# Reshaping a nanobody against an MpsC domain

The nanobody covered a surface formed by the target's N-terminal loop, the helix that follows it, and the end of a second helical stretch, with one strand at the margin. The target was a Na+-translocating membrane potential-generating system MpsC domain-containing protein. Every structure here was predicted, and every verdict on binding was computed from those models rather than measured.

Target sequence: MAEPQADAQLVSVTSVIANLVVRVTRDATGRGPTQARAYLNGDLVTVVMQDTLTKGEHTLVDFDRKELVLGTRRAFQEAMGPALIAGVEEATGRTVVAFLSSNSVDPDYSVESFILAPQKAALLV

Starting nanobody: QVQLVESGGGLVQAGGSLRLSCAASGFKFSSVNMGWYRQAPGKEREFVAAIFSRGSYTYYADSVKGRFTISRDNAKNTVYLQMNSLKPEDTAVYYCAVLSVNLGLGILNVAYWGQGTQVTVSS

Backbone model:
């Protein structure tokens, strides 16, 4: 019989998700963010990352070339997509049906959003 | 019936190493997430490490990162905890666990506990 986890330390799924997204991002770009937070609300998973720019990207921003940085980030996010989706699916036990990315260079933010397939539990009652 | 049997505990000097094993039966091992928890005297059972079923993704408590490694061998239905650079504060009963995701509560839940194995680290 399964026992509830009343007498053990709780482990948040959002902490697991933030950790995996940071690892995938670091592995792909060579630098992870210094801060990451994950949110889970219904069928939406969002990970907000701060301080994501590499040294090279900072140089491009300093030389007024932020459009190149945004373009490069979109390309990395497309390349990382399969690994991010697989990680989120494993951490949530649910299917991801859409992956969306947004970036800002000043301030330095990146947002990865995952739409989960709707669950049918609400239709059983 | 689900069974989790830990082994590999014992007495070890600070700075030493131990490898814990957890033999699992009564379920499809390759389809579940597994973890280790520990309980020191007078304290609540705390999370140590998790390993997810489909990939080699692992997640560690901050207190053990870089010293402990969780791994699994699906052919042997066994999960391991390699513990290096052991400290007296690592002294605890270590429990193998089957983990499930509870998205309604937003937590990684323990579905089943093992019987535990004692690890004692002396100075």
């Amino acid at each position: 019989m399964a026992e509830p986890q009343a007498d053990a330390q709780l482990v948040s799924v959002t902490s697991v998700i933030a950790n995996l997204v940071v690892r995938v991002t670091r592995d792909a770009t060579g630098r992870g963010p210094t801060q990451a937070r994950a949110y889970l609300n219904g069928d939406l998973v969002t990970v907000v990352m701060q301080d994501t720019l590499t040294k090279g990207e900072h140089t491009l921003v300093d030389f007024d070339r932020k459009e190149l940085v945004l373009g490069t980030r979109r390309a990395f996010q497309e390349a990382m997509g399969p690994a991010l989706i697989a990680g989120v699916e494993e951490a949530t036990g649910r299917t991801v049906v859409a992956f969306l990315s947004s970036n800002s260079v000043d301030p330095d933010y990146s947002v990865e959003s995952f739409i989960l397939a709707p669950q049918k539990a609400a239709l059983l009652v | 019936q689900v069974q989790l049997v830990e082994s590999g505990g014992g007495l070890v000097q600070a700075g030493g190493s131990l490898r814990l094993s957890c033999a699992a039966s009564g379920f499809k091992f390759s389809s579940v997430n597994m973890g280790w928890y520990r309980q020191a005297p007078g304290k609540e059972r705390e999370f140590v490490a998790a390993i997810f079923s489909r990939g080699s993704y692992t997640y560690y408590a901050d207190s053990v990162k870089g010293r402990f490694t969780i791994s699994r061998d699906n052919a042997k239905n066994t999960v391991y905890l390699q513990m290096n650079s052991l400290k007296p504060e690592d002294t605890a009963v270590y429990y193998c666990a089957v983990l499930s995701v509870n998205l309604g509560l937003g937590i990684l839940n323990v579905a089943y506990w093992g019987q535990g194995t004692q690890v004692t680290v002396s100075s």

Residues are numbered sequentially along each chain, without an antibody numbering scheme. All changes were made in the nanobody, and each trial was compared with the incumbent, the best design up to that point.

## Where CDR2 and CDR3 meet the target

The first trial was G106Y+Y112L. In CDR3, Gly106 made a backbone-to-backbone hydrogen bond with target Val13, while Tyr112 had no lasting contact. The variant ranked far lower, and the starting design stayed the incumbent. No reliable binding pose emerged. A large ring may have been hard to fit where the two backbones met, although an indirect effect of Leu112 was also possible.

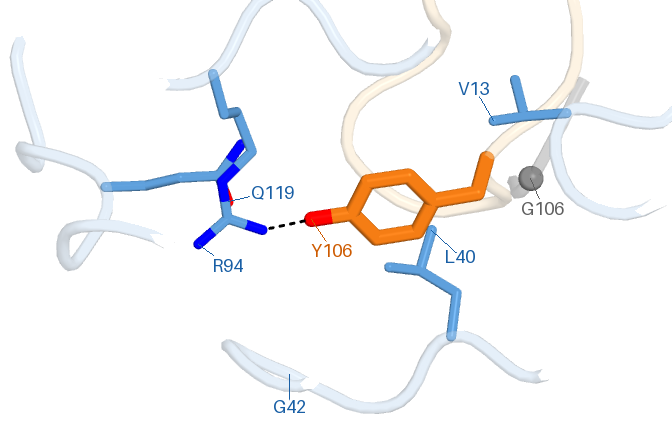
G106Y near target Val13, Leu40 and Arg94, with the old side chain gray, the new one orange and target residues blue. Dashes in these pictures mark polar contacts in a single prediction; the text follows the consensus of the predictions, so the two can differ.

R54K+L103Y involved both loops. Arg54 in CDR2 lay against target Glu90, and Leu103 in CDR3 nestled among target Leu40, Thr92 and Arg94. The result was a large predicted loss, with no dependable model of the complex. Lysine preserved the positive charge, so the bulkier tyrosine seemed the likelier cause.

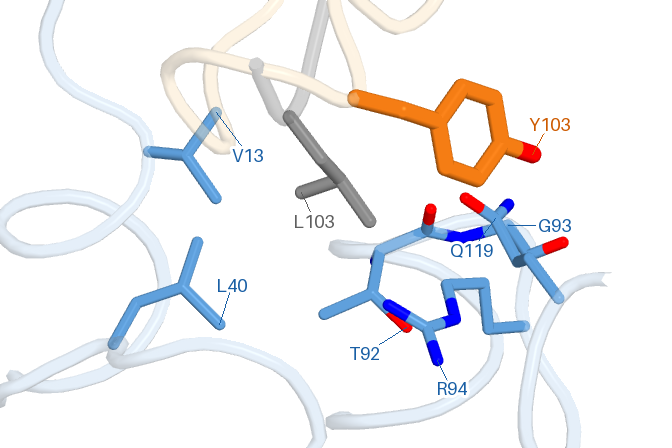
L103Y overlaid on the incumbent's pose, near target Leu40, Thr92 and Arg94.

Next came G106S+L108H. Gly106 bonded to the backbone of target Val13, while Leu108 bonded to that of target Val11 and also rested on its side chain. Predicted affinity fell steeply, and the pose became uncertain. Backbone bonds need no particular side chain, but polar histidine was probably a poorer neighbor for valine than leucine had been.

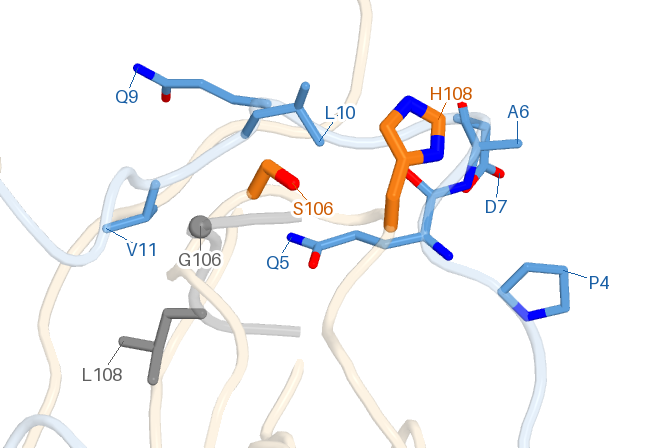
L108H and G106S overlaid on the incumbent's pose, with target Gln9, Leu10 and Val11.

In S53P+L103I, Ser53 only grazed target Glu90, whereas Leu103 touched target Leu40, Thr92 and Arg94. This pair was predicted to bind much worse and could not be placed with confidence. Proline restricts the backbone and isoleucine branches closer to it than leucine does, so either could have distorted its loop.

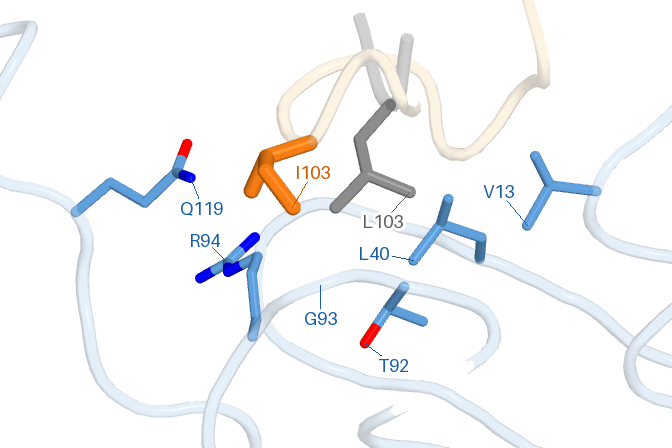
L103I overlaid on the incumbent's pose, beside target Leu40, Thr92 and Arg94.

Y59A+G106A put alanine at two sites. Tyr59 spread across target Val11, Ser15, Val16 and Asn19, and Gly106 supplied the backbone bond to target Val13. The design ranked far below the incumbent and had no trustworthy pose. A methyl group could hardly cover the same surface as a tyrosine ring, which plausibly contributed to the loss.

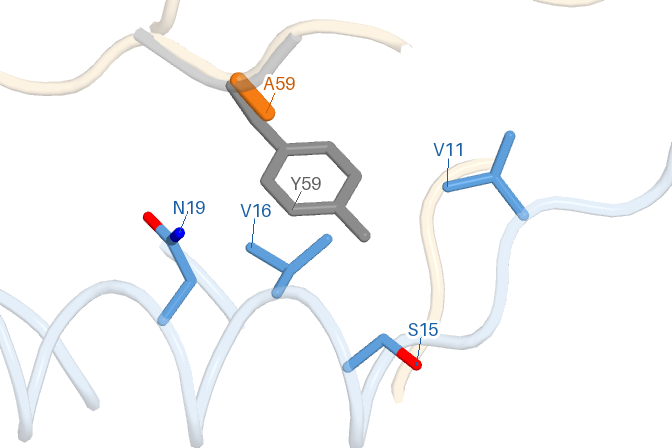
Y59A overlaid on the incumbent's pose, facing target Val11, Ser15, Val16 and Asn19.

F52P+L103I replaced Phe52, which contacted target Val16, Glu90 and Ala91, together with Leu103 by target Leu40, Thr92 and Arg94. A large predicted loss followed, with the binding arrangement unresolved. Proline removed a ring that bridged both helices. However, Ile103 had now appeared in two such losses and may have shared the responsibility.

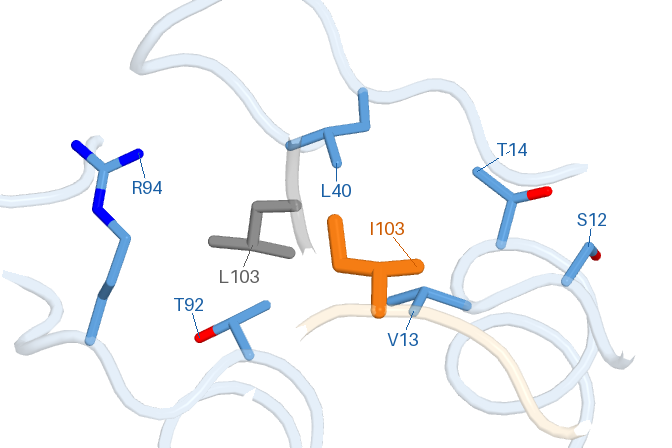
L103I overlaid on the incumbent's pose, with target Val13, Leu40, Thr92 and Arg94.

## CDR3 between Thr92 and the N-terminal loop

V101T+L108F changed Val101, which leaned on target Thr92, and Leu108, which held target Val11 through both backbone and side chain. Predicted affinity dropped sharply, and no convincing pose was found. Threonine resembles valine in shape but adds a hydroxyl that is costly to bury. Phenylalanine may also have been too broad for the space at 108.

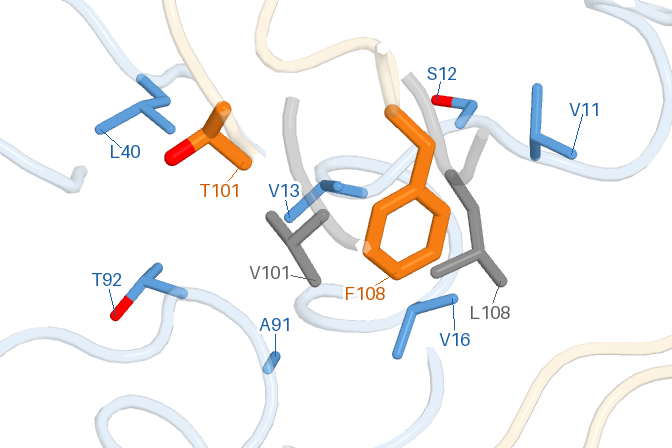
L108F and V101T near target Val11, Ala91 and Thr92.

With V101I+I107M, the residues replaced were Val101, against target Thr92, and Ile107, against target Leu10. The variant was predicted to bind worse. Ile101 kept Thr92 and added target Ala91, Met107 kept Leu10 and added target Ser12, but the binder's Leu103 lost touch with target Leu40. The larger side chains may have nudged CDR3 out of place, so extra contacts did not mean a better fit.

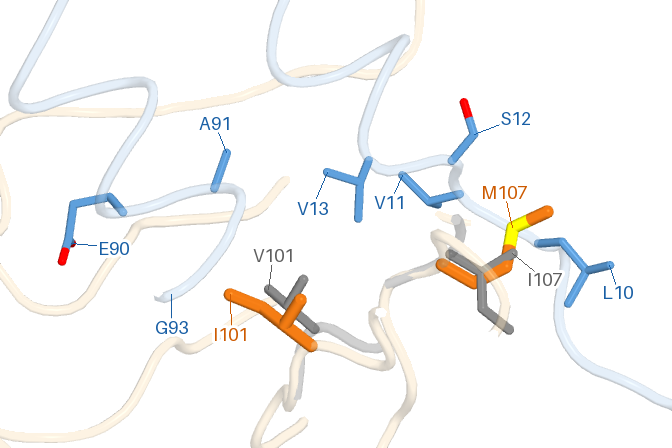
V101I and I107M with target Leu10, Ser12 and Ala91.

V101S+A111L paired Val101, the neighbor of target Thr92, with Ala111, which just brushed target Met1. It ranked much lower and yielded no reliable complex. Serine gave up valine's nonpolar bulk, perhaps leaving a gap, though the effect of Leu111 could not be separated out.

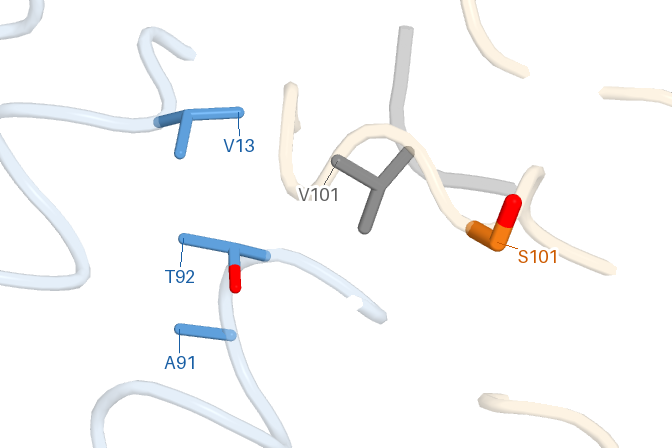
V101S overlaid on the incumbent's pose, near target Val13, Ala91 and Thr92.

## CDR2 and the two helices

R54Y+N109T altered Arg54, beside target Glu90, and Asn109, in marginal contact with target Gln5. The predicted loss was large, and the pose was left in doubt. Tyrosine removed a positive charge next to target Glu89 and Glu90, a plausible penalty on so acidic a patch.

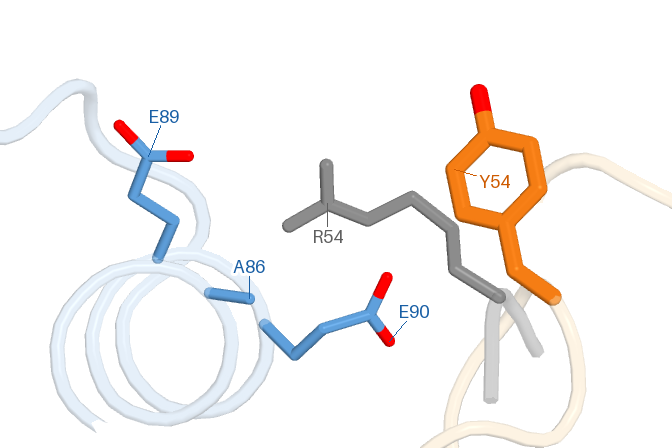
R54Y beside target Ala86, Glu89 and Glu90.

In F52K+A111M, Phe52 had spanned target Val16, Glu90 and Ala91, while Ala111 scarcely reached target Met1. Predicted affinity fell a long way, with no firm placement of the nanobody. Lysine might have complemented the glutamate, but its charged, flexible chain was probably a poor substitute for a ring against valine and alanine.

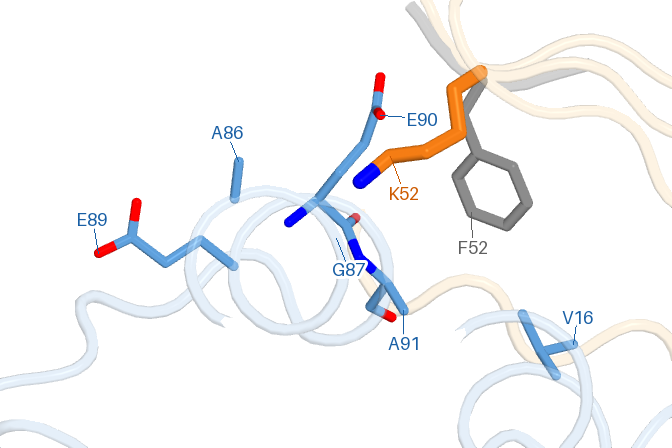
F52K overlaid on the incumbent's pose, among target Val16, Glu90 and Ala91.

R54Y+L103N exchanged Arg54, at target Glu90, and Leu103, at target Leu40, Thr92 and Arg94. The pair was predicted to bind far worse, and no credible pose resulted. It removed a charge from one site and a hydrophobic side chain from another, and either could have accounted for the result.

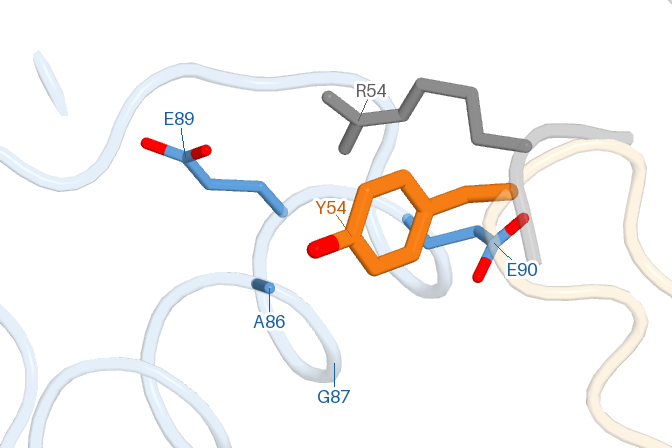
R54Y overlaid on the incumbent's pose, next to target Ala86, Glu89 and Glu90.

Y57F+G104R followed. Tyr57 lay against target Val16, Leu20 and Arg23, hydrogen bonding to Asn19 and to the backbone of Val16 and Leu20. Gly104 had no consistent partner. This variant ranked higher and became the incumbent, carrying both changes forward. Phe57 gave up the hydrogen bonds and settled against target Leu20 and Gly87, while Arg104 made no lasting contact. A purely nonpolar ring may have suited the space between the helices, but an indirect contribution from the arginine remained possible.

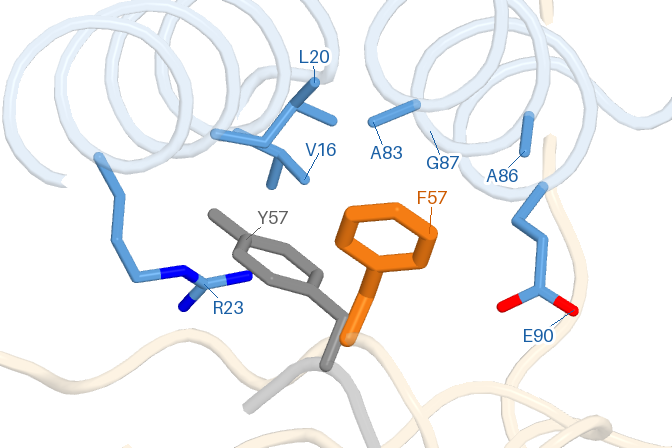
Y57F near target Val16, Leu20, Arg23 and Gly87.

G55T+G106N replaced two glycines. Gly55 had no regular contact, and Gly106 made the backbone bond to target Val13. Predicted affinity rose, and both changes joined the incumbent. Thr55 rested on target Ala86 and hydrogen bonded to Glu90, including through its own backbone. Asn106 kept the bond to Val13 and added packing against target Val13 and Leu40, so glycine was not essential there.

Nearby, the binder's Ser53 gained a backbone bond to target Glu90, and Arg54 reached target Ala86 and moved its salt bridge from Glu90 to Glu89. Phe52 let go of target Ala91, and Leu103 of target Thr92. The richer polar network and the added packing could each have helped, as neither change was tried alone.

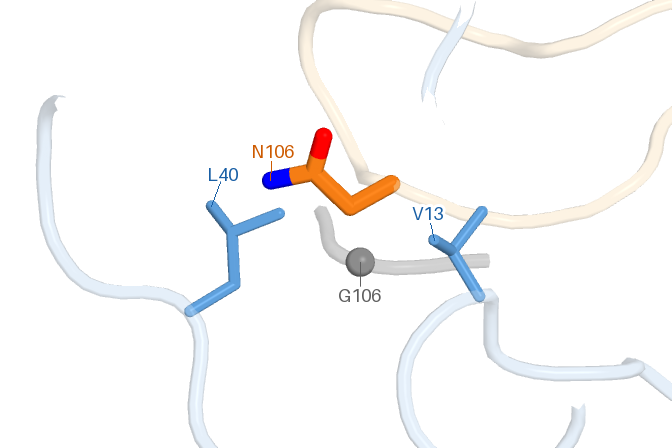
G106N beside target Val13 and Leu40.

## The acidic patch and the flanks of CDR3

S53K+I107V was built on this updated incumbent, where Ser53 hydrogen bonded to target Glu90 and Ile107 touched target Val11. The variant ranked far lower. Neither new residue held a steady contact, and the pose shifted. Arg54 lost target Ala86 and its salt bridge to Glu89, and framework Glu46 lost target Gln9. Despite its complementary charge, lysine was probably too long to reproduce serine's close hydrogen bonding.

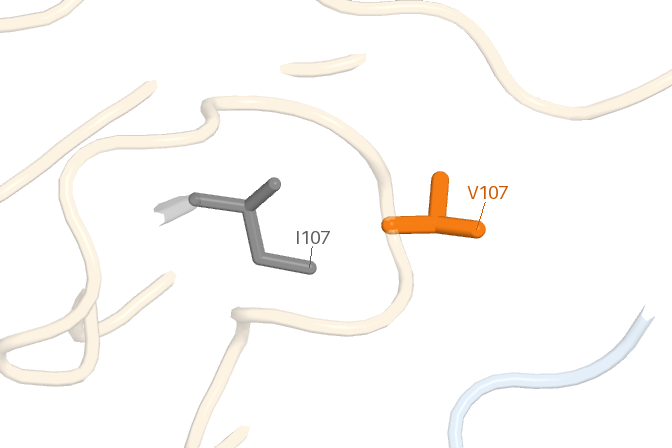
I107V with the old binder laid onto the new pose, and no target residue near enough to be drawn.

V101T+L103R changed Val101, still on target Thr92, and Leu103, now resting on target Gly93. The outcome was a large predicted loss without a dependable pose. Both changes made nonpolar positions polar, and the arginine may also have been repelled by nearby target Arg94.

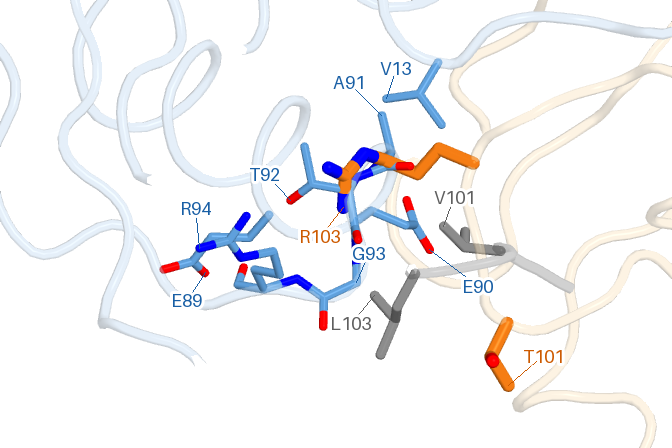
L103R and V101T overlaid on the incumbent's pose, near target Thr92, Gly93 and Arg94.

In R54K+N102D, Arg54 had touched target Ala86 and Glu90, with a backbone bond to Glu90 and a salt bridge to Glu89. Asn102 had no stable partner. Predicted affinity was about the same, and the incumbent stayed. Lys54 kept its hold on Glu90 but lost Ala86 and the salt bridge, while Asp102 found no partner either. CDR3 traded contacts: Leu103 moved from target Gly93 to Val13 and Leu40, Val101 gained target Ala91, and Asn106 and Ile107 lost target Leu40 and Val11, respectively. These shifts may have roughly cancelled.

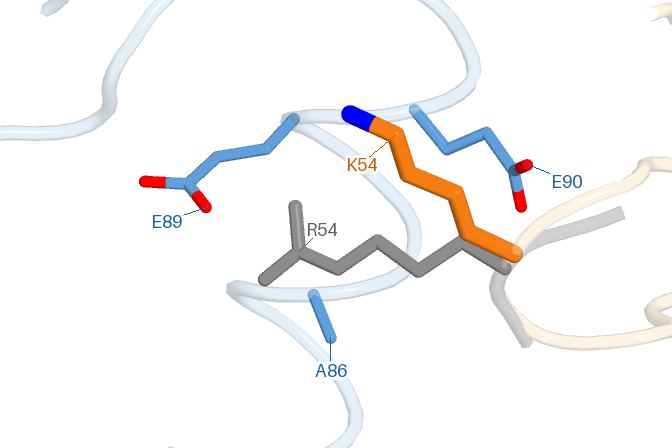
R54K facing target Ala86, Glu89 and Glu90.

R54K+I107D changed the same arginine, at target Ala86, Glu89 and Glu90, along with Ile107 on target Val11. It ranked about level with the incumbent and was not adopted. Lys54 retained only the backbone bond to Glu90, and Asp107 skimmed target Leu10 through Val13. Apparently neither the Glu89 salt bridge nor the packing at 107 was indispensable.

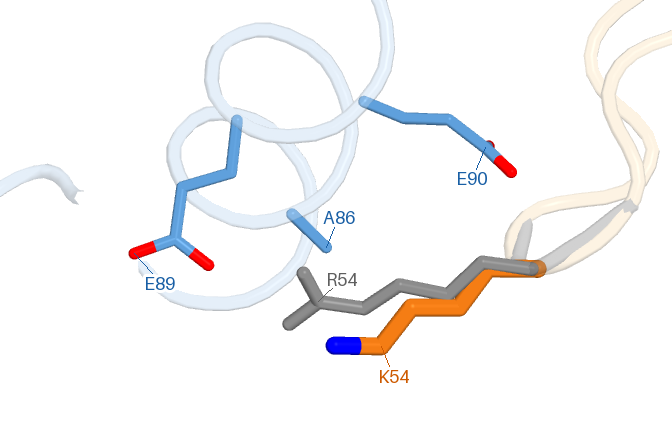
R54K with target Ala86, Glu89 and Glu90.

## What the target asks of a binder

The best design overall carried G55T+Y57F+G104R+G106N. It ranked far higher than the starting nanobody, and its interface was predicted with confidence.

Final nanobody: QVQLVESGGGLVQAGGSLRLSCAASGFKFSSVNMGWYRQAPGKEREFVAAIFSRTSFTYYADSVKGRFTISRDNAKNTVYLQMNSLKPEDTAVYYCAVLSVNLRLNILNVAYWGQGTQVTVSS

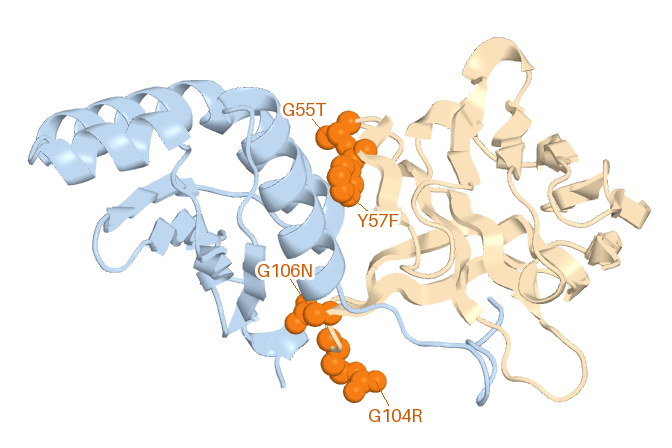
The whole final complex, with the target pale blue, the binder pale orange and the side chains that differ from the start as orange spheres.

The predictions favored a binder that followed the backbone of the target's N-terminal segment. Framework Arg45 and Phe47 bonded along target Asp7 and Gln9, while Leu108 and Asn106 bonded to target Val11 and Val13. On the helices they favored aromatic cover: Phe52 across target Val16 and Glu90, Phe57 against target Val16, Asn19, Leu20 and Arg23, and Tyr59 from target Val11 to Asn19. Around target Glu90, the preferred arrangement was small hydrogen-bonding residues at binder positions 53 and 55, with arginine or lysine between them.

In CDR3, the models favored keeping the compact hydrophobic residues Val101, Leu103 and Leu108, since every variant that altered one ranked lower. Position 107 seemed more forgiving. The changes to avoid were proline or lysine at 52 or 53, tyrosine at 54, alanine at 59, and polar or bulkier replacements for those CDR3 hydrophobes. Because all changes were made in pairs, these predicted preferences remained inferences about any single position.